Binder mutations against a bacterial polymerase nucleotidyl transferase domain-containing protein

The target was a polymerase nucleotidyl transferase domain-containing protein from bacteria.

Target sequence: MLQTMQSLIEQYITEIKKIYGTHLRKVILFGSYARGDFRPDSDVDIMILLDMSDMDLKAYSQQLSYMTYDFNLDNDLDIKPIVKSEEHFRKWVVNYPLYANINKEGVVLYGAA

Starting minibinder sequence: NNDVPGEPPEDKRERLSRAAKLAEYIQMAKIRGASPEAYAELVRLLEAFANQGFNEQAYQQARAILREVRDQ

Here is the predicted structure of the unmutated complex.
């Protein structure tokens, strides 16, 4: 009842932190929710940037997928996470339009020091 | 057949978008071990939802079944 989108996103980030621990570097909201032109049925697009190798990313994919499914079902949301290493994102951000748009329009929801 | 007589185009897009989300939930439930009977009922509710105007009751019934399947 007093739940807001901001409160739900903060809860989702808490679950992300439980999964990735100190490997979690950034969480970035992008797409229609970051621009403010979302509809009620719009995806909640989230980029998760980690300090780990591309091979190690796969080890957590099922855990993230199951948590995201449960969270979406419980809250009637459609959160769509994309997980990449921070190194990979930095490498491609200049030349890959999706990453460039995330860098331009994204709202940083969490950043590790 | 997803046509509903007299339905505005925006409402059709929203209904079909929510139906697609429900279909994704149902496929995950199957992967996570939903019984054939639960899966069949979910598909029946999805089809009813997709083929009628905005039907919140069918949508909420489907979500309740999904939660029961998850909690088993």
């Amino acid at each position: 009842m007093l739940q807001t989108m901001q409160s739900l996103i903060e809860q989702y980030i808490t679950e992300i932190k439980k999964i990735y621990g100190t490997h979690l570097r950034k969480v970035i909201l992008f797409g229609s929710y970051a621009r403010g032109d979302f509809r009620p049925d719009s995806d909640v697009d989230i980029m998760i940037l980690l300090d780990m190798s591309d091979m190690d990313l796969k080890a957590y994919s099922q855990q993230l997928s199951y948590m995201t499914y449960d969270f979406n079902l419980d809250n009637d949301l459609d959160i769509k996470p994309i997980v990449k290493s921070e190194e990979h994102f930095r490498k491609w951000v200049v030349n890959y339009p999706l990453y460039a748009n995330i860098n331009k329009e994204g709202v940083v929801l969490y950043g590790a020091a | 057949n997803n046509d509903v007589p007299g339905e505005p185009p925006e409402d059709k897009r929203e209904r079909l978008s929510r139906a697609a989300k429900l279909a994704e939930y149902i496929q995950m439930a199957k992967i996570r071990g939903a019984s054939p009977e639960a899966y069949a009922e979910l598909v029946r509710l999805l089809e009813a939802f997709a083929n009628q105007g905005f039907n919140e009751q069918a949508y909420q019934q489907a979500r309740a079944i999904l939660r029961e399947v998850r909690d088993q």

All structures and binding effects here are model predictions, and experiments might show something different.

In round 1, the binder mutation L66I was predicted to impair binding relative to the starting design, which remained the reference (the best design so far). L66, on helix 3, rested against the target's L73, and isoleucine did too. Elsewhere, binder R63 and R67 gained polar contacts with target D74, while binder S17 lost its hydrogen bond to target D41 and binder R32 lost touch with target Y66. These mixed changes gave no clear cause, though isoleucine's branching near the backbone may have suited the helix less well.

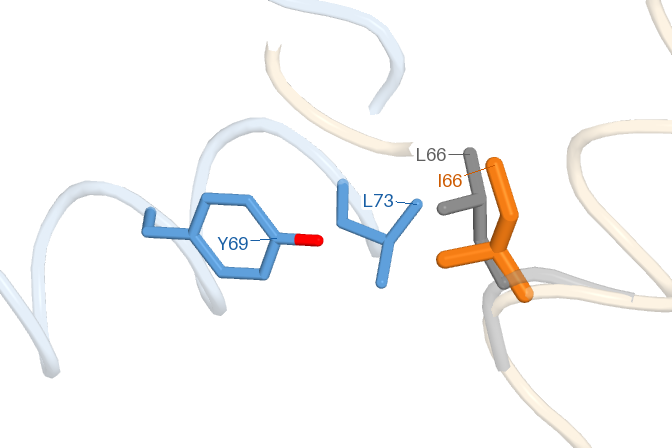
L66I with target Y69 and L73, showing the old side chain in gray, the new one in orange and the target residues in blue. Throughout, dashed lines are the polar contacts of just the one model drawn; the text follows the consensus of the predictions, so the two can differ.

Round 2 tried R18E on helix 1, and it was predicted to be severely damaging. R18 had formed a salt bridge with the target's D76, whereas the glutamate variant could not be placed reliably on the target. A negative charge facing an aspartate would plausibly be repelled, but there were no dependable new contacts to check this against.

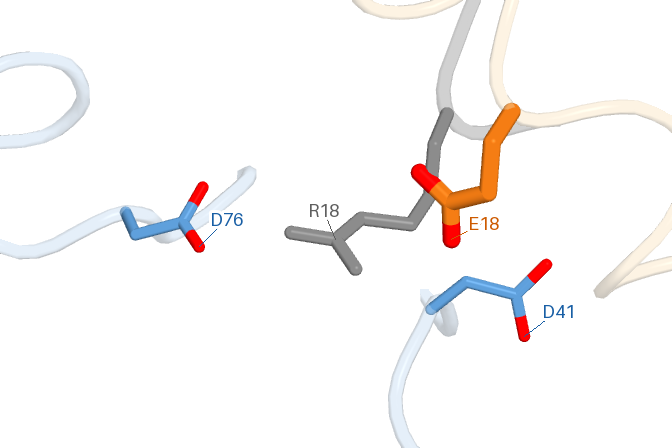
R18E laid onto the reference pose, with target D41 and D76.

R63L, on helix 3, was predicted to improve binding greatly in round 3 and became part of the reference. The arginine had touched target L73 and D76 and hydrogen-bonded to the L73 backbone; leucine kept only the D76 contact. Around it, binder K21 came against target D76, binder R67 took up a hydrogen bond to the target's L73 backbone, and binder R70 also reached L73. A compact, helix-friendly leucine may have given these long, positive neighbors room to settle. Binder R18 lost its salt bridge to D76, suggesting that R18E had suffered more from the added negative charge than from the missing bridge.

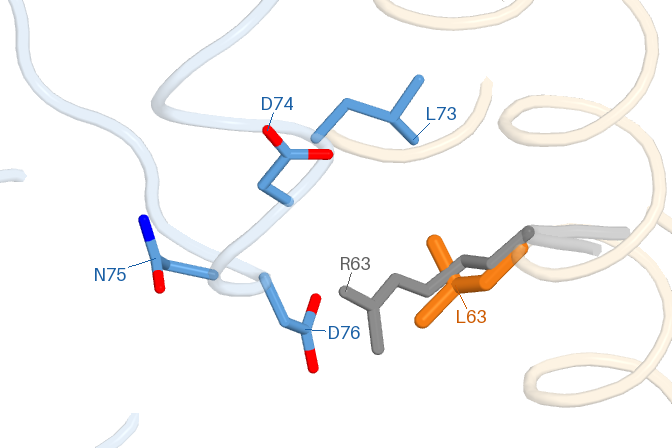
R63L with target L73, D74, N75 and D76.

In round 4, R70V on helix 3 was predicted to impair binding sharply and was dropped. R70 had hydrogen-bonded to the backbone of target D70, lain against L73 and formed a salt bridge with D74. With valine, no trustworthy bound arrangement emerged. A short, uncharged side chain presumably could neither span that stretch of target helix nor complement its acidic residues.

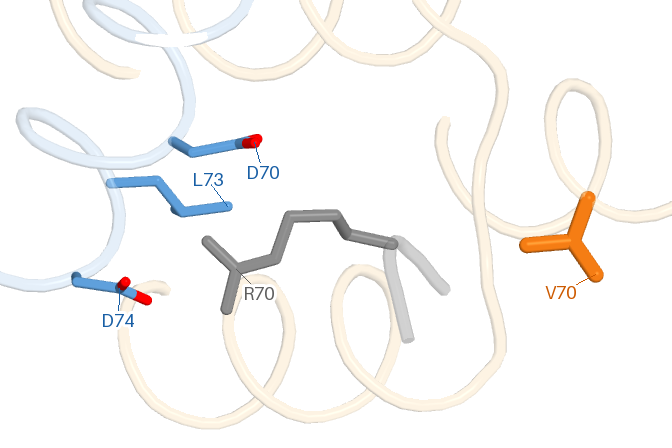
R70V superimposed on the reference pose, with target D70, L73 and D74.

Round 5 brought E24F on helix 1, which was predicted to be damaging and was not kept. E24 had occupied a mixed environment, paired with the target's K80 but close to the like-charged D78. Phenylalanine gave up both relationships and only grazed target Y69, so the bulky ring probably found little surface to bury itself against.

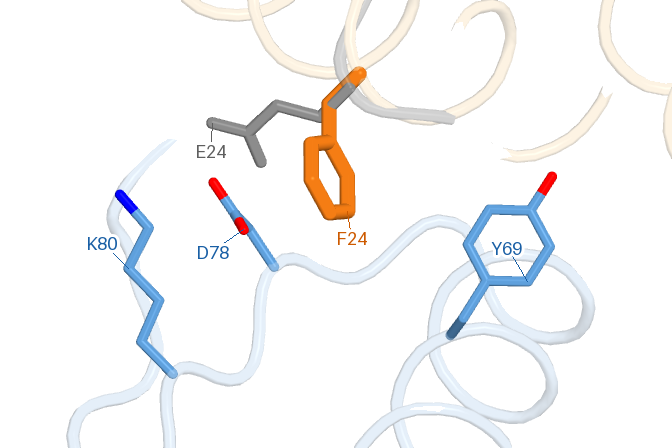
E24F with target Y69, D78 and K80.

The helix 1 mutation E14L was predicted to be advantageous in round 6 and was carried forward. E14 had pressed against the target's loop residue D41, putting negative charges side by side. Leucine preserved the contact without the charge, so relief of repulsion was the likely benefit. Binder R70 also gained contact with target Y69, although binder S17 lost a hydrogen bond to D41 and binder K21 lost some of its contact with target D76.

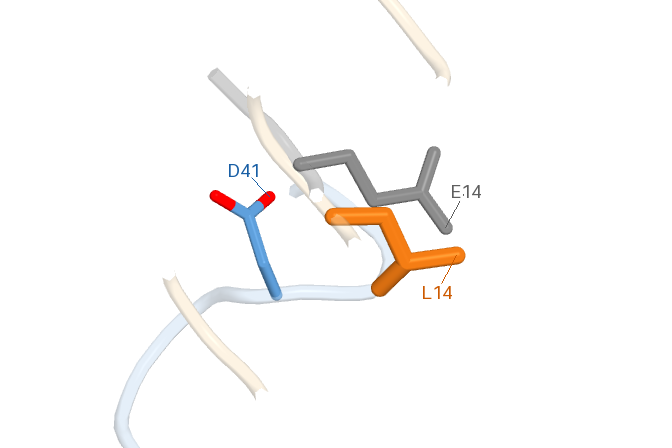
E14L beside target D41.

Round 7 applied R70V to the updated reference, and the mutation was again predicted to be highly damaging. Here the arginine had lain across target Y69 and L73, with salt bridges to D70 and D74, while the valine variant had no credible docked position. The gain on helix 1 apparently could not make up for losing these interactions, and R70 stayed.

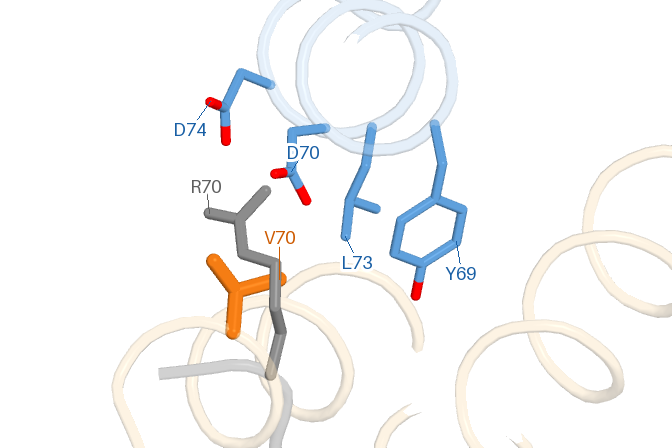
R70V overlaid on the reference pose, with target Y69, D70, L73 and D74.

In round 8, Y25F on helix 1 was predicted to improve binding, and it joined R63L and E14L in the reference. Tyrosine had sat against target Y69, N72 and L73, with hydrogen bonds that included those to the backbone of N72 and L77. Phenylalanine retained the ring contacts without the hydrogen bonds, and binder K21 now touched target L77 and bonded to the D76 backbone. The ring seemed to be the useful part. Burying a hydroxyl means stripping water from it, and its bonds may not have repaid that cost.

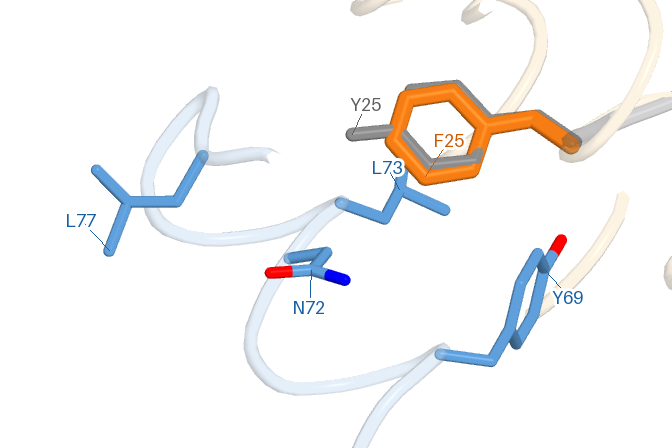
Y25F with target Y69, N72, L73 and L77.

R67Y, on helix 3, was predicted to impair binding heavily in round 9 and was set aside. Like arginine, tyrosine touched target L73 and hydrogen-bonded to its backbone. Binder K21 lost contact with target L77, and binder R13 met target R39. These small shifts did not explain so large an effect, although removing a positive charge near the target's D74 and D76 may have contributed.

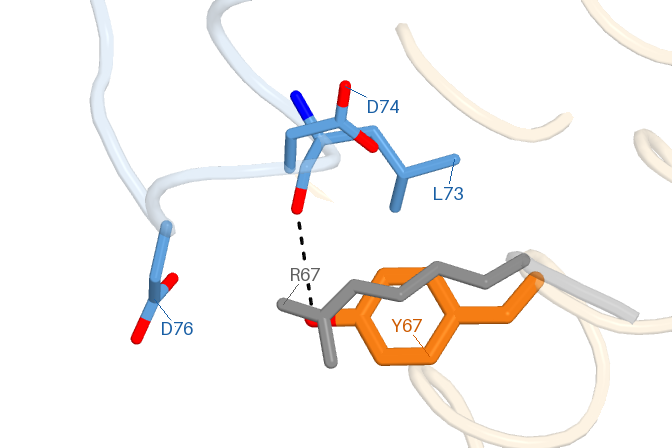
R67Y with target L73, D74 and D76.

Round 10 tested G6D in a binder loop; it was predicted to be tolerated, with no gain to justify a new reference. Neither residue made lasting contact with the target, which fit the neutral result. The only interface difference was that the hydrogen bond from binder S17 moved from the backbone of target D41 to its side chain.

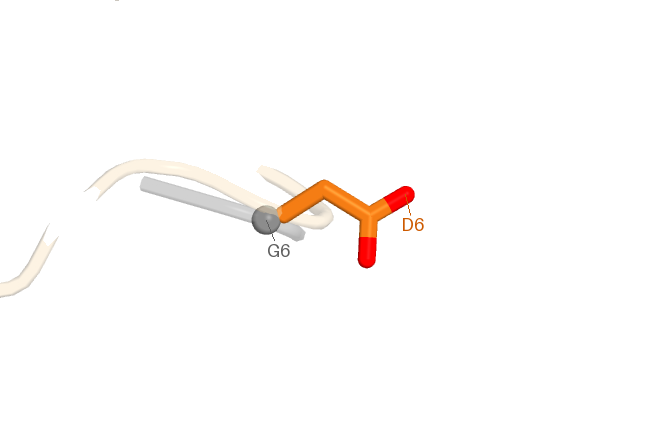
G6D, with no target residue near enough to be drawn.

In round 11, L66H on helix 3 was predicted to be very damaging, so leucine stayed. L66 had made a nonpolar contact with target L73, and the histidine variant yielded no reliable complex. A polar ring was probably a poor partner for that leucine. Taken with L66I, this suggested that the position was sensitive to shape as well as hydrophobicity.

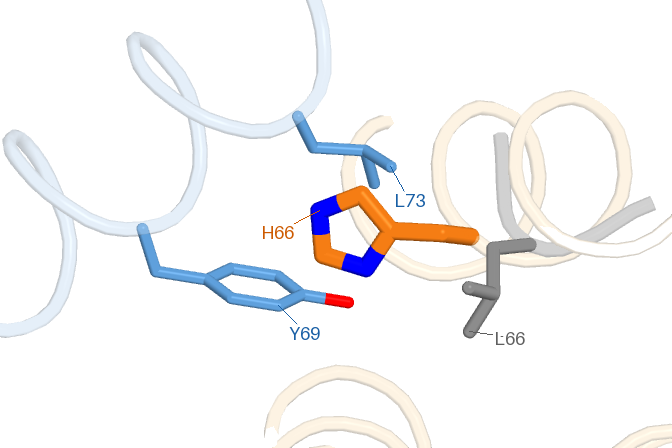
L66H laid onto the reference pose, with target Y69 and L73.

The mutation in round 12, Y59K on helix 3, was predicted to impair binding substantially and was rejected. Y59 had both leaned on target D76 and hydrogen-bonded to it. Lysine made a salt bridge there instead, but binder L63 lost contact with D76, binder K21 left target L77, and binder S17 lost its bond to the target's D41 backbone. The tyrosine ring may have supported the surrounding interface in a way that a flexible lysine could not, even with a complementary charge.

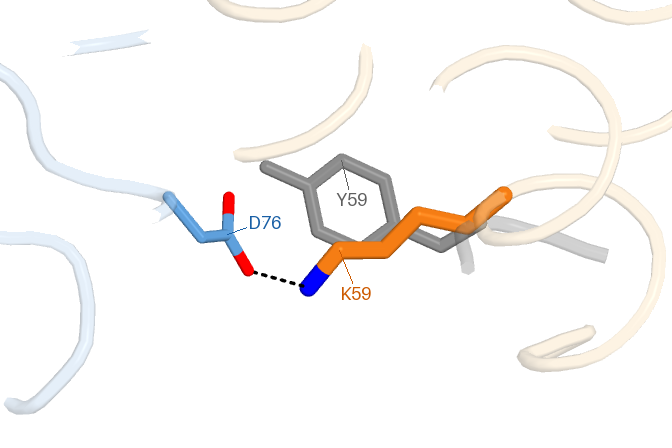
Y59K beside target D76.

Round 13 introduced R32H on helix 1, which was predicted to leave binding about the same and was not adopted. R32 had lain along target Y66 and Y69 and formed a salt bridge with D70; histidine kept only the Y66 contact. Binder M28 also lost touch with Y66, while binder R67 gained a hydrogen bond to the target's D74 backbone. Either the changes offset one another or this salt bridge contributed little.

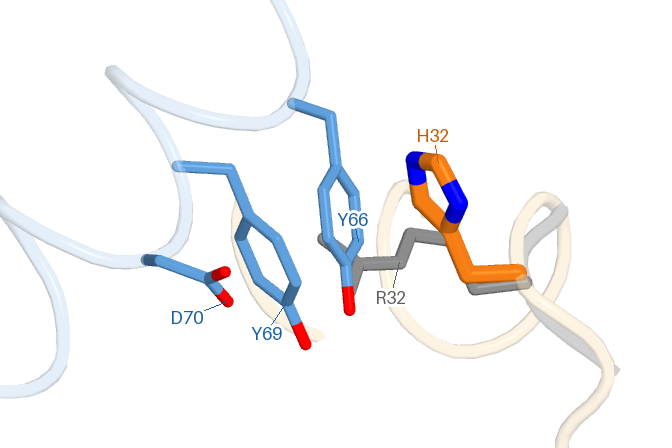
R32H with target Y66, Y69 and D70.

E24G, on helix 1, was predicted to be tolerated in round 14, leaving the reference unchanged. Glycine had no persistent target contact, so the attraction to target K80 and the repulsion from D78 disappeared together and may have roughly cancelled. Since E24F had removed the same interactions, its penalty more likely came from the added ring than from the lost salt bridge.

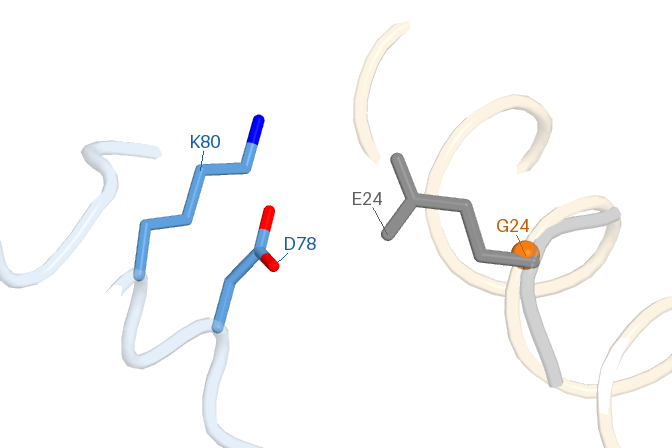
E24G with target D78 and K80.

In round 15, R67W on helix 3 was predicted to be strongly damaging and was discarded. Tryptophan preserved the arginine's contact with target L73 and the hydrogen bond to its backbone. Binder R70 lost contact with target Y69, while binder R13 reached target R39 and binder S17 gained a hydrogen bond to target D41. Again the contacts offered little explanation, but the tyrosine and tryptophan results both fit a preference for a flexible, positive side chain over an aromatic one.

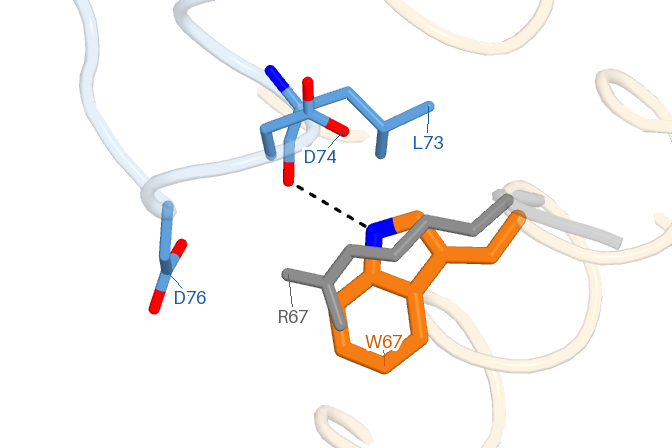
R67W with target L73, D74 and D76.

Round 16 tried R32M on helix 1, and it was predicted to make little difference, so arginine was retained. Methionine lay against target Y66 and Y69 much as arginine had, but without the salt bridge to D70. Nothing else shifted, making this cleaner evidence that the bridge was dispensable.

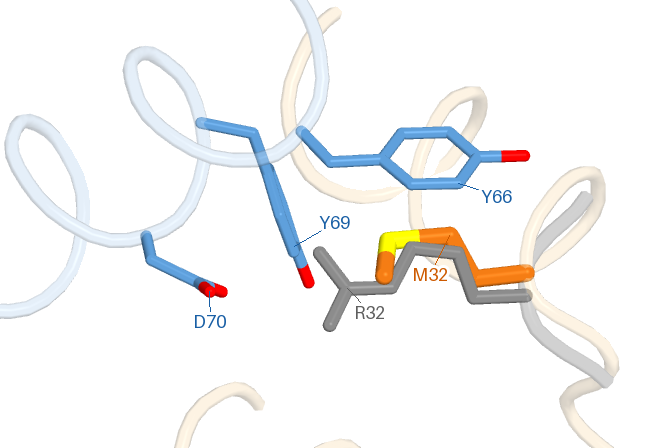
R32M with target Y66, Y69 and D70.

L45R, on helix 2, was predicted to be neutral in round 17 and was not carried forward. Neither leucine nor arginine engaged the target consistently. Adding positive charge away from the interface apparently did nothing for the acidic binding site.

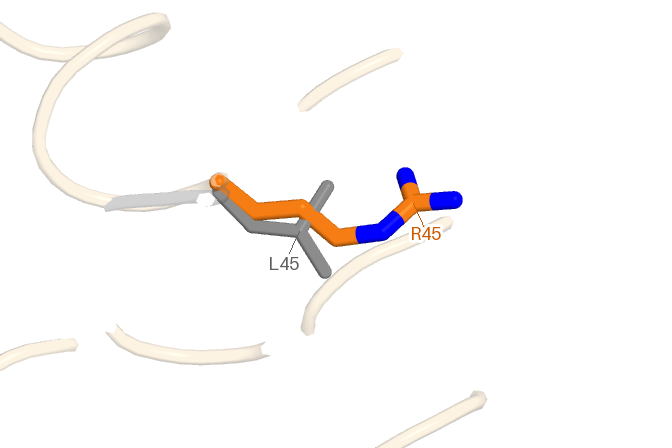
L45R, with no target residue close enough to appear.

Round 18 returned to R70V, now with F25 in the binder, and once more it was predicted to impair binding severely. The arginine had contacted target Y69 and L73 and paired with D70 and D74, whereas the variant could not be positioned with any certainty. The same result in three backgrounds pointed to R70 as an anchor, and it stayed in the reference.

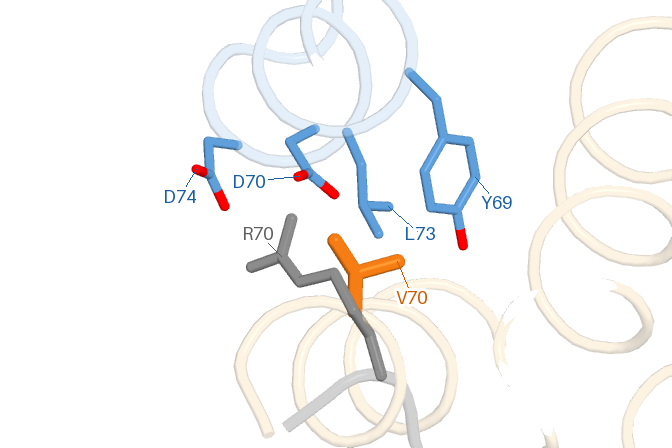
R70V placed on the reference pose, with target Y69, D70, L73 and D74.

In round 19, R32N on helix 1 was predicted to be tolerated, without displacing the reference. Asparagine kept the contact with target Y66 but gave up those with Y69 and D70, while binder R70 settled against target D70. Histidine, methionine and asparagine differ widely in chemistry, so this position appeared to be permissive.

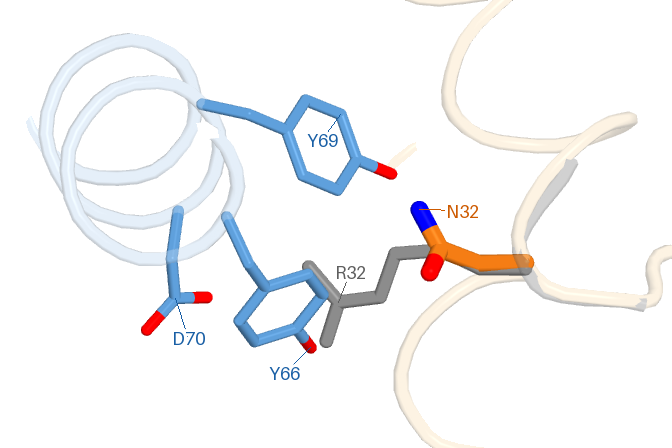
R32N with target Y66, Y69 and D70.

The best design overall carried E14L, Y25F and R63L. Together these mutations were predicted to improve binding greatly over the start, and the interface was modelled with confidence.

Final sequence: NNDVPGEPPEDKRLRLSRAAKLAEFIQMAKIRGASPEAYAELVRLLEAFANQGFNEQAYQQALAILREVRDQ

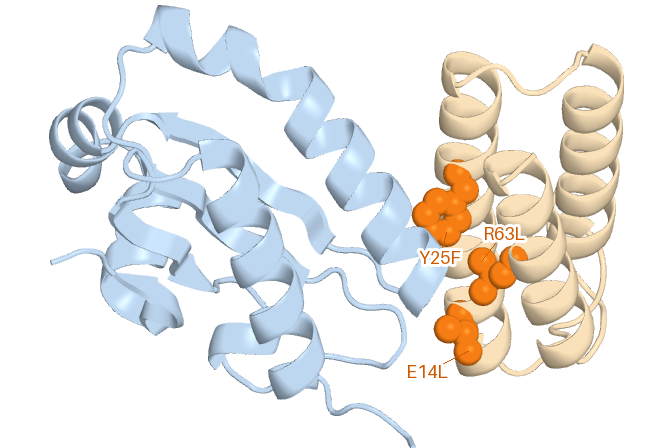
The whole final complex, with the target in pale blue, the binder in pale orange and the side chains that differ from the start as orange spheres.

The predictions favored a binder that covered the target's Y69 and L73 with nonpolar side chains and met the nearby aspartates with well-placed positive charges. On binder helix 1, that meant phenylalanine at 25 and an uncharged leucine at 14 beside target D41, with K21, which was never varied, paired with target D76. On binder helix 3, it meant tyrosine at 59 and leucine at 63 against target D76, leucine at 66 and arginine at 67 against target L73, and arginine at 70 reaching target D70 and D74.

The changes to avoid in the binder, by these predictions, were acidic residues at 14 or 18, aromatic rings at 24 or 67, isoleucine or histidine at 66, and a short nonpolar residue at 70. Positive charge was not welcome everywhere, since leucine outperformed arginine at 63 and tyrosine outperformed lysine at 59. Binder positions 6, 32 and 45 accepted the substitutions tried and looked like the places with the most freedom.